The target is the bacterial flagellar assembly factor FliW: MMIETSRFGSIAVSENDIITFPEGMLGFSKIDQYVLVERADDSLFVWLQALKKPTVAFPLLEPQILERNYRVEMMDEDFKMIRLKDLKHAKVFSIITIPTDPSKMTANLKAPVVINVKGRMAKQVILHNQEYPIRKAIFSELQQYCLSAERTIFPTEESSSYHAIPISEQGINQARKISENL

The starting design is a 64-residue minibinder: MKLTEENRQELLVIARNLRKAVDAMDDLSPEEKRRFFLKILREAAPAYPPAEIVDQFIEWLPSQ

Here is the predicted structure of the unmutated complex.
Amino acid sequence: MMIETSRFGSIAVSENDIITFPEGMLGFSKIDQYVLVERADDSLFVWLQALKKPTVAFPLLEPQILERNYRVEMMDEDFKMIRLKDLKHAKVFSIITIPTDPSKMTANLKAPVVINVKGRMAKQVILHNQEYPIRKAIFSELQQYCLSAERTIFPTEESSSYHAIPISEQGINQARKISENL
Amino acid sequence: MKLTEENRQELLVIARNLRKAVDAMDDLSPEEKRRFFLKILREAAPAYPPAEIVDQFIEWLPSQ
Repeated sequence: MMIETSRFGSIAVSENDIITFPEGMLGFSKIDQYVLVERADDSLFVWLQALKKPTVAFPLLEPQILERNYRVEMMDEDFKMIRLKDLKHAKVFSIITIPTDPSKMTANLKAPVVINVKGRMAKQVILHNQEYPIRKAIFSELQQYCLSAERTIFPTEESSSYHAIPISEQGINQARKISENL
Repeated sequence: MKLTEENRQELLVIARNLRKAVDAMDDLSPEEKRRFFLKILREAAPAYPPAEIVDQFIEWLPSQ
């Protein structure tokens, strides 16, 4: 099916691309279906795009890019909500806030998005670890990430610069790209 | 969709702020600064201009 997005135009989405958020995102509790979108030819973020709200999308980075020993602790209720058995079967993302001056962008390390890869169910989880800030300044970490990342294997942009991507452990690994370049 | 004068002026403010921040990075070559600037601008310009408009702005920018 085709979805309309305000930032990315029309995006082709298959059933396997859809991620269900039973409780939605904080501040967006009525929106329960999202798709991951990225730029084809030099992506910086993975974008969490609402399936039915063209204007709602969240830029994501894996928190290991920003905090080397980042650790998620989830309560049993959180595991049950997204039918996750073990964190090793999840992908974890920090939500990025991009202000008008992009050099002041921040990551929310306190409330990551946790995605059950196999089940394609997810939630935003508030961590009780007081060491993680809601607004971590990330511009210098982004510099390191952007300059060390390999080029994508998709050399040419088509009619749309962005496309839906399935959630998988191997398909989305922003932090591994840095490691492989070292 | 087409780049408007309103979009252009908004994006110029963002691009100037970003350029100042990138130029202040002492450990980057001029080419590394240019690549980082463009990568941020493509995806970190204000959340609501469509990516197509940002791409048109980037194409327009060198002619200025």

The site on FliW spans a helix carrying F139, L142, Q143, C146 and L147, a loop from I98 to M105, a stretch from R39 to W47, and a patch around R7, F8 and Y162. The binder's first helix lies against target D101, P102 and F139, and the loop after it rests on the target helix. Its second helix runs across the site, and its third meets target R7, R39 and Y162. All structures and binding outcomes here come from computation, not measurement. Each candidate is made from the best design so far, called the reference, and edits always name binder residues.

The first candidate, I14→Y + L28→T, is expected to be a weaker binder than the start. In the first helix, the tyrosine keeps the contact with target P102 and also reaches T100. In the loop, threonine trades leucine's packing against target Q143 and L147 for a hydrogen bond to Q143. Losing that nonpolar cover may be the cost, though the two edits cannot be separated.

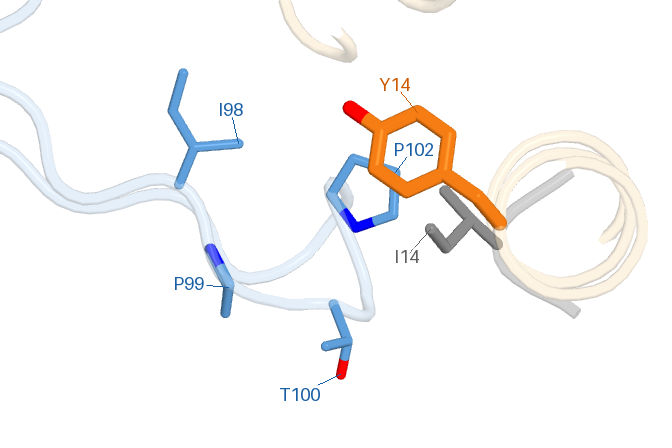
I14→Y beside target T100 and P102, with the old side chain gray, the new one orange and target residues blue. Throughout, dashed lines are the polar contacts of just the one model drawn; the discussion ignores those that don't recur across predictions.

K39→Y, in the second helix, leaves predicted binding about the same. The lysine lies against target D42, L44 and C146 and forms a salt bridge with D42. Tyrosine keeps those neighbours and replaces the salt bridge with hydrogen bonds to the backbone of D42 and L44. It looks like an even exchange, and the reference keeps its lysine.

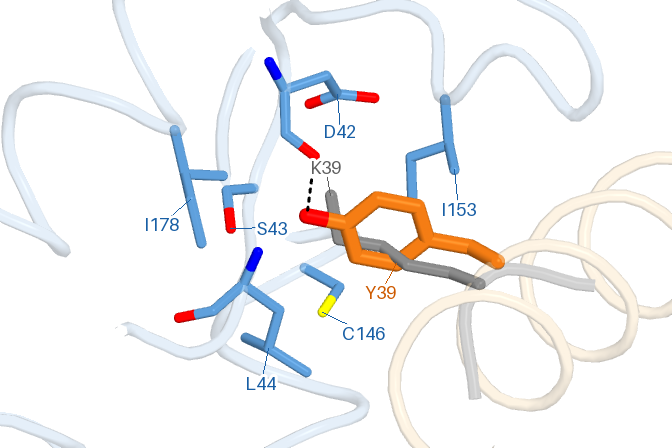
K39→Y with target D42, L44 and C146.

With F36→L, the design is expected to bind about as well as the reference. The phenylalanine, also in the second helix, spans target F139, L142, Q143 and C146, whereas leucine reaches only Q143 and C146. Binder I40 picks up a contact with target F139, which may make up for the missing ring. The edit is not carried forward.

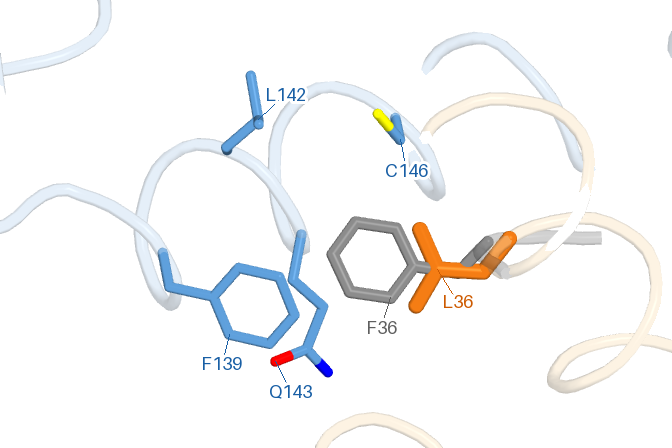
F36→L against target F139, L142, Q143 and C146.

A21→L + K39→V gives what is expected to be a weaker binder. In the first helix, the alanine touches target F139, and leucine extends to P102 and S103 as well. Valine at 39 keeps target C146 and finds I153, but gives up L44 and the salt bridge to D42. Unlike tyrosine, it offers no polar bond in return. Either that loss or the bulk at 21 could be responsible.

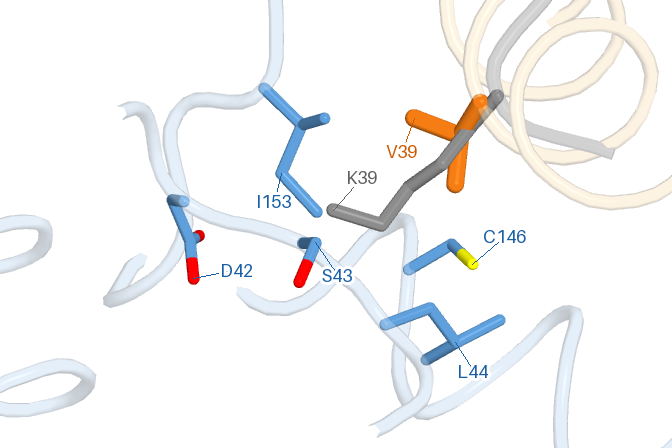
K39→V among target D42, L44, C146 and I153.

The candidate A21→L + V22→T is expected to be a much weaker binder. In the reference, A21 rests on target F139 and V22 only grazes it. The edited binder cannot be placed reliably on FliW, so there are no new contacts to interpret. Both candidates with leucine at 21 fall behind, but by different margins, so the accompanying edits seem to matter too.

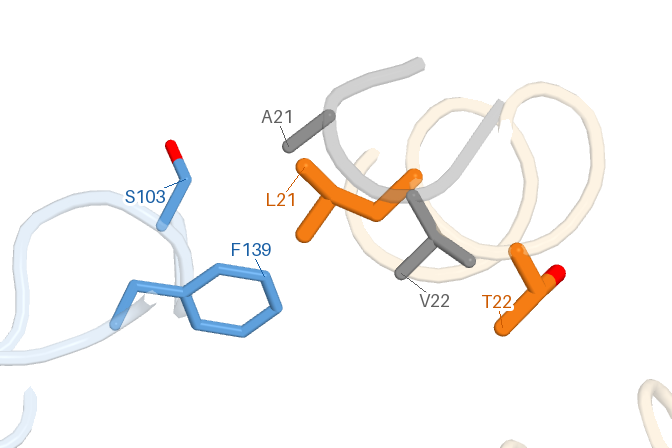
A21→L + V22→T near target S103 and F139.

A44→G makes no appreciable difference to predicted binding. This second-helix alanine sits against target I98, while glycine only brushes F45, I98 and M105. Binder E43 gains a contact with target R39. The methyl group apparently contributes little on balance, and the reference is unchanged.

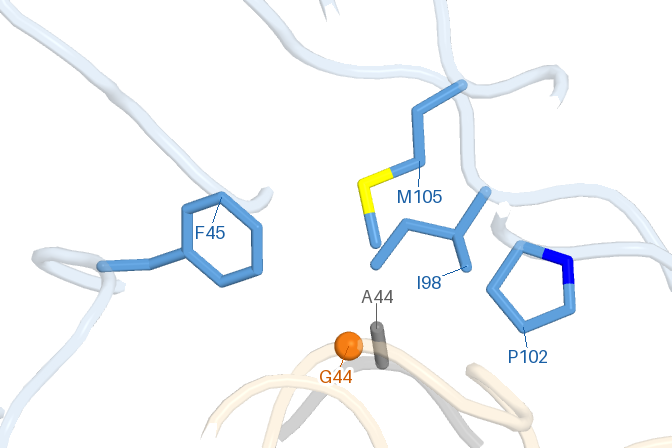
A44→G facing target F45, I98 and M105.

For L28→P + I40→A, the expectation is a far weaker binder. L28 normally covers target Q143 and L147, and I40, in the middle of the second helix, touches target M105. No dependable model of the new complex emerges. Proline may distort the loop and alanine may leave a hollow in the interface, but either explanation is an inference.

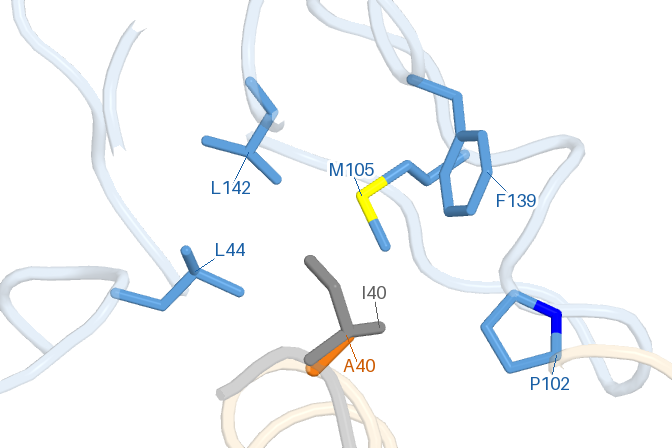
I40→A with target L44, M105, F139 and L142.

A21→V on its own is expected to make a much weaker binder. The contacts do not explain this: valine keeps target F139 and adds S103, while binder V22 and I40 gain packing too. A β-branched residue may suit this helical position poorly, or it may disturb how the helix sits on FliW. A longer set of contacts is clearly no guarantee of a better prediction.

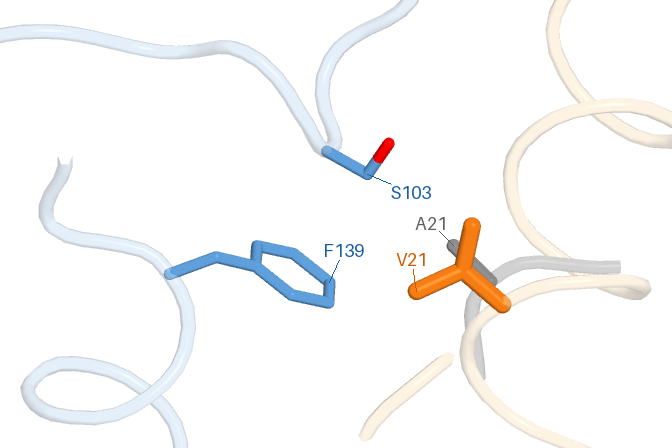
A21→V beside target S103 and F139.

A21→M + A44→S is also expected to be a far weaker binder. The two alanines lie against target F139 and I98 respectively, and with both replaced the binder has no well-defined position on the target. The result fits a preference for alanine at 21, although a hydroxyl in the nonpolar surroundings of 44 could contribute.

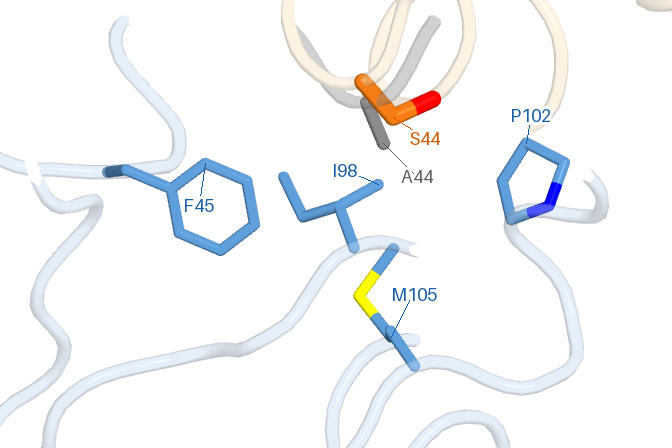
A44→S among target F45, I98, P102 and M105.

The single edit A44→E yields a much weaker predicted binder. The new complex is too uncertain to read, but the alanine's surroundings suggest a reason. Target I98, F45 and M105 are hydrophobic, and a glutamate there would have to find room and bury a charge. The position tolerates losing its side chain far better than gaining this one.

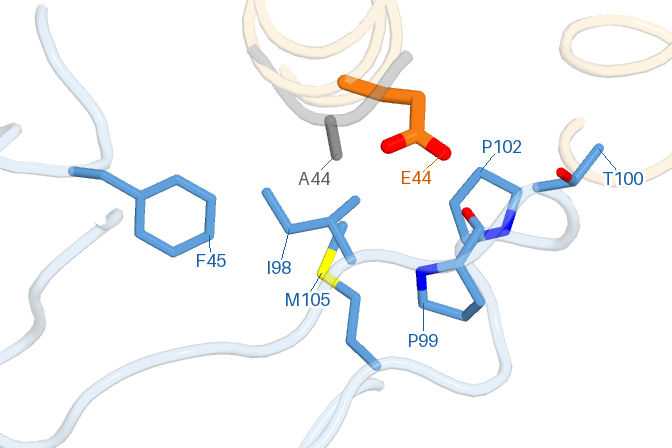
A44→E with target F45, I98, T100 and M105.

P46→V, near the end of the second helix, is expected to give a stronger binder, and this candidate becomes the reference. Proline's contact is a backbone hydrogen bond to target R7, whereas valine nestles against R7, F8 and W47. A nonpolar side chain suits those aromatic rings, and removing proline may also let the end of the helix settle differently. Elsewhere, binder Y48 gains a hydrogen bond to the backbone of target T100, and binder D55 gains one to target S160.

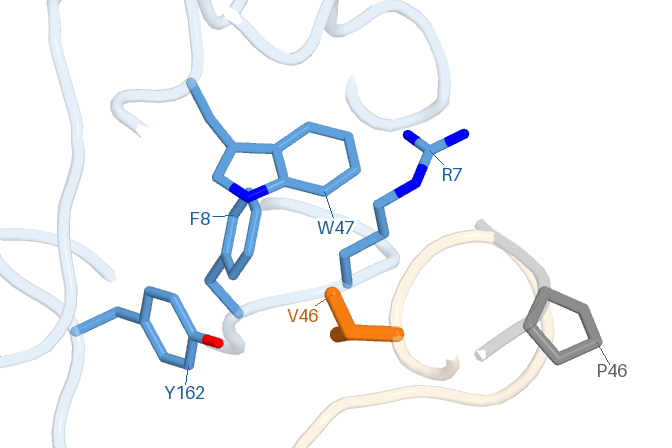
P46→V with target R7, F8, W47 and Y162, the earlier binder superimposed on the new pose.

E31→L + F36→Y is expected to be a weaker binder than this new reference. Position 31 makes no lasting contact with FliW as either residue. Tyrosine at 36 keeps the ring's packing and adds a hydrogen bond to the backbone of target F139, while binder I14 loses target T100 and binder P50 loses target R7. Accommodating the hydroxyl may shift the binder, though an effect of E31→L on the binder itself cannot be excluded.

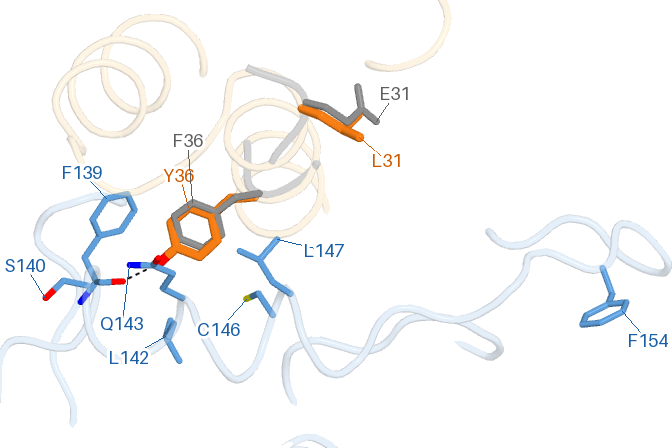
E31→L + F36→Y with target F139, L142, Q143 and C146.

With I14→V + E32→Q, a weaker binder is again expected. Isoleucine at 14 touches target T100 and P102, and the shorter valine retains only P102. Glutamine at 32, in the second helix, settles against target L147, which the glutamate only skims. Binder P50 also loses target R7. The lost packing may outweigh the gain, but neither edit is tested alone.

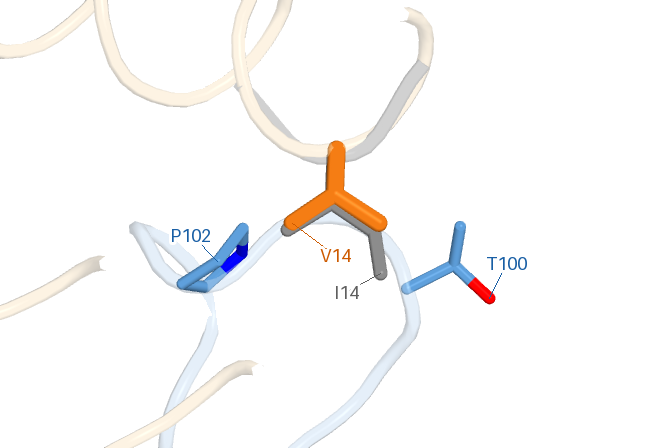
I14→V next to target T100 and P102.

I40→L + E43→L is expected to be a much weaker binder. Position 40 moves from target M105 to F45 and F139. The glutamate at 43 has a salt bridge with target R39 and a hydrogen bond to the backbone of target L44; leucine can make neither, and lies instead against target F45, W47, I98 and M105. Binder K39 also loses its hydrogen bond to the backbone of target D42. The new hydrophobic contacts probably fail to replace this polar network, although the change of shape at 40 may share the blame.

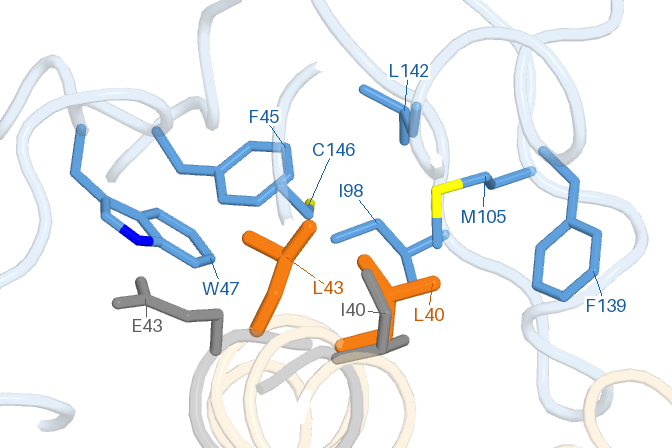
I40→L + E43→L among target F45, W47, I98, M105 and F139.

The candidate M25→E + R34→K comes out as a weaker predicted binder. The loop methionine lies across target F139 and Q143, and glutamate keeps only Q143. Position 34, in the second helix, has no persistent target contact before or after. The likelier cause is therefore the exchange of a nonpolar partner for F139 for a charged one.

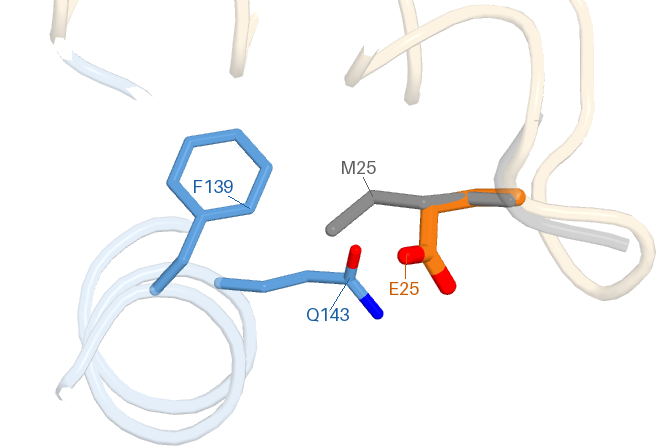
M25→E beside target F139 and Q143.

L28→M + E43→D is expected to be a stronger binder, and both edits pass into the reference. Methionine covers target Q143 and L147, as leucine does. Aspartate keeps the packing and backbone hydrogen bond with target L44 but gives up glutamate's other contacts, including the salt bridge to target R39, which thus appears dispensable. Meanwhile binder R42 gains a hydrogen bond to the backbone of target D42, and binder I40 reaches target F139. The shorter acid may let the helix seat more closely, but the gain belongs to the pair.

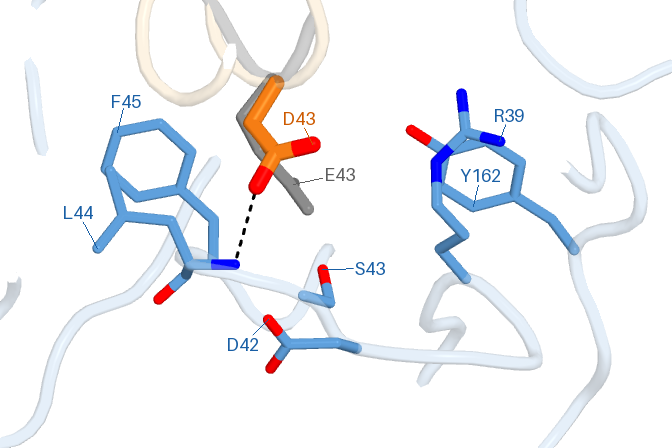
E43→D with target R39, D42, S43, L44 and F45.

V22→W + I40→V is expected to make a far weaker binder. Valine at 22 is only marginally in touch with target F139, and tryptophan finds no stable contact at all. Shortening residue 40 exchanges target M105 and F139 for L44. Binder R42 loses its new hydrogen bond, and binder D55 its salt bridge to target R39. Poorer filling at 40 is a plausible cause, as is the bulky tryptophan disturbing the binder's own packing.

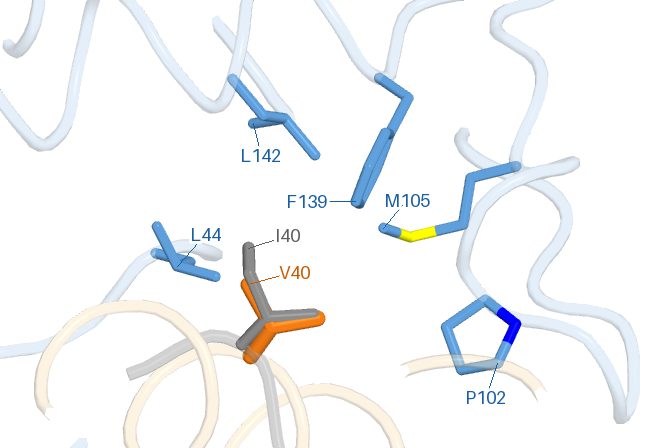
I40→V among target L44, M105, F139 and L142.

The best design overall carries L28→M + E43→D + P46→V and is expected to be a much stronger binder than the start, with a confidently modelled interface: MKLTEENRQELLVIARNLRKAVDAMDDMSPEEKRRFFLKILRDAAVAYPPAEIVDQFIEWLPSQ

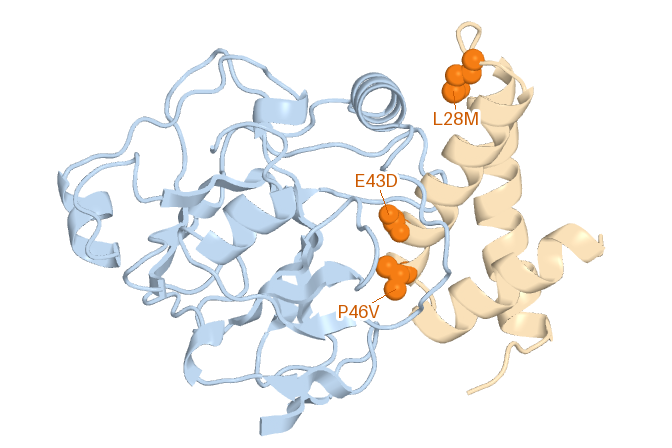
The whole final complex, with FliW pale blue, the binder pale orange and the side chains of L28→M, E43→D and P46→V as orange spheres.

Against FliW, the predictions favor broad nonpolar packing with a polar anchor in the middle of the second helix. Binder M25, M28, F36 and I40 cover the target helix from F139 to L147, I14 and L18 meet target P102, and valine at 46 engages target F8 and W47, the only improvement traced to a single edit. Leucine can stand in at 36, whereas every candidate that replaces I40 fares much worse, though always alongside another edit.

For the anchor, the predictions favor an acid at binder 43 that bonds to the backbone of target L44, best as aspartate together with M28. At binder 39 they favor a side chain that can bond to target D42, with lysine and tyrosine about equal. Binder positions 21 and 44 are best kept small: alanine at 21, and alanine or glycine at 44. The clearest things to avoid are valine at 21 and glutamate at 44. The paired edits also argue against purely hydrophobic residues at 39 and 43, and against polar ones at 25 and 28.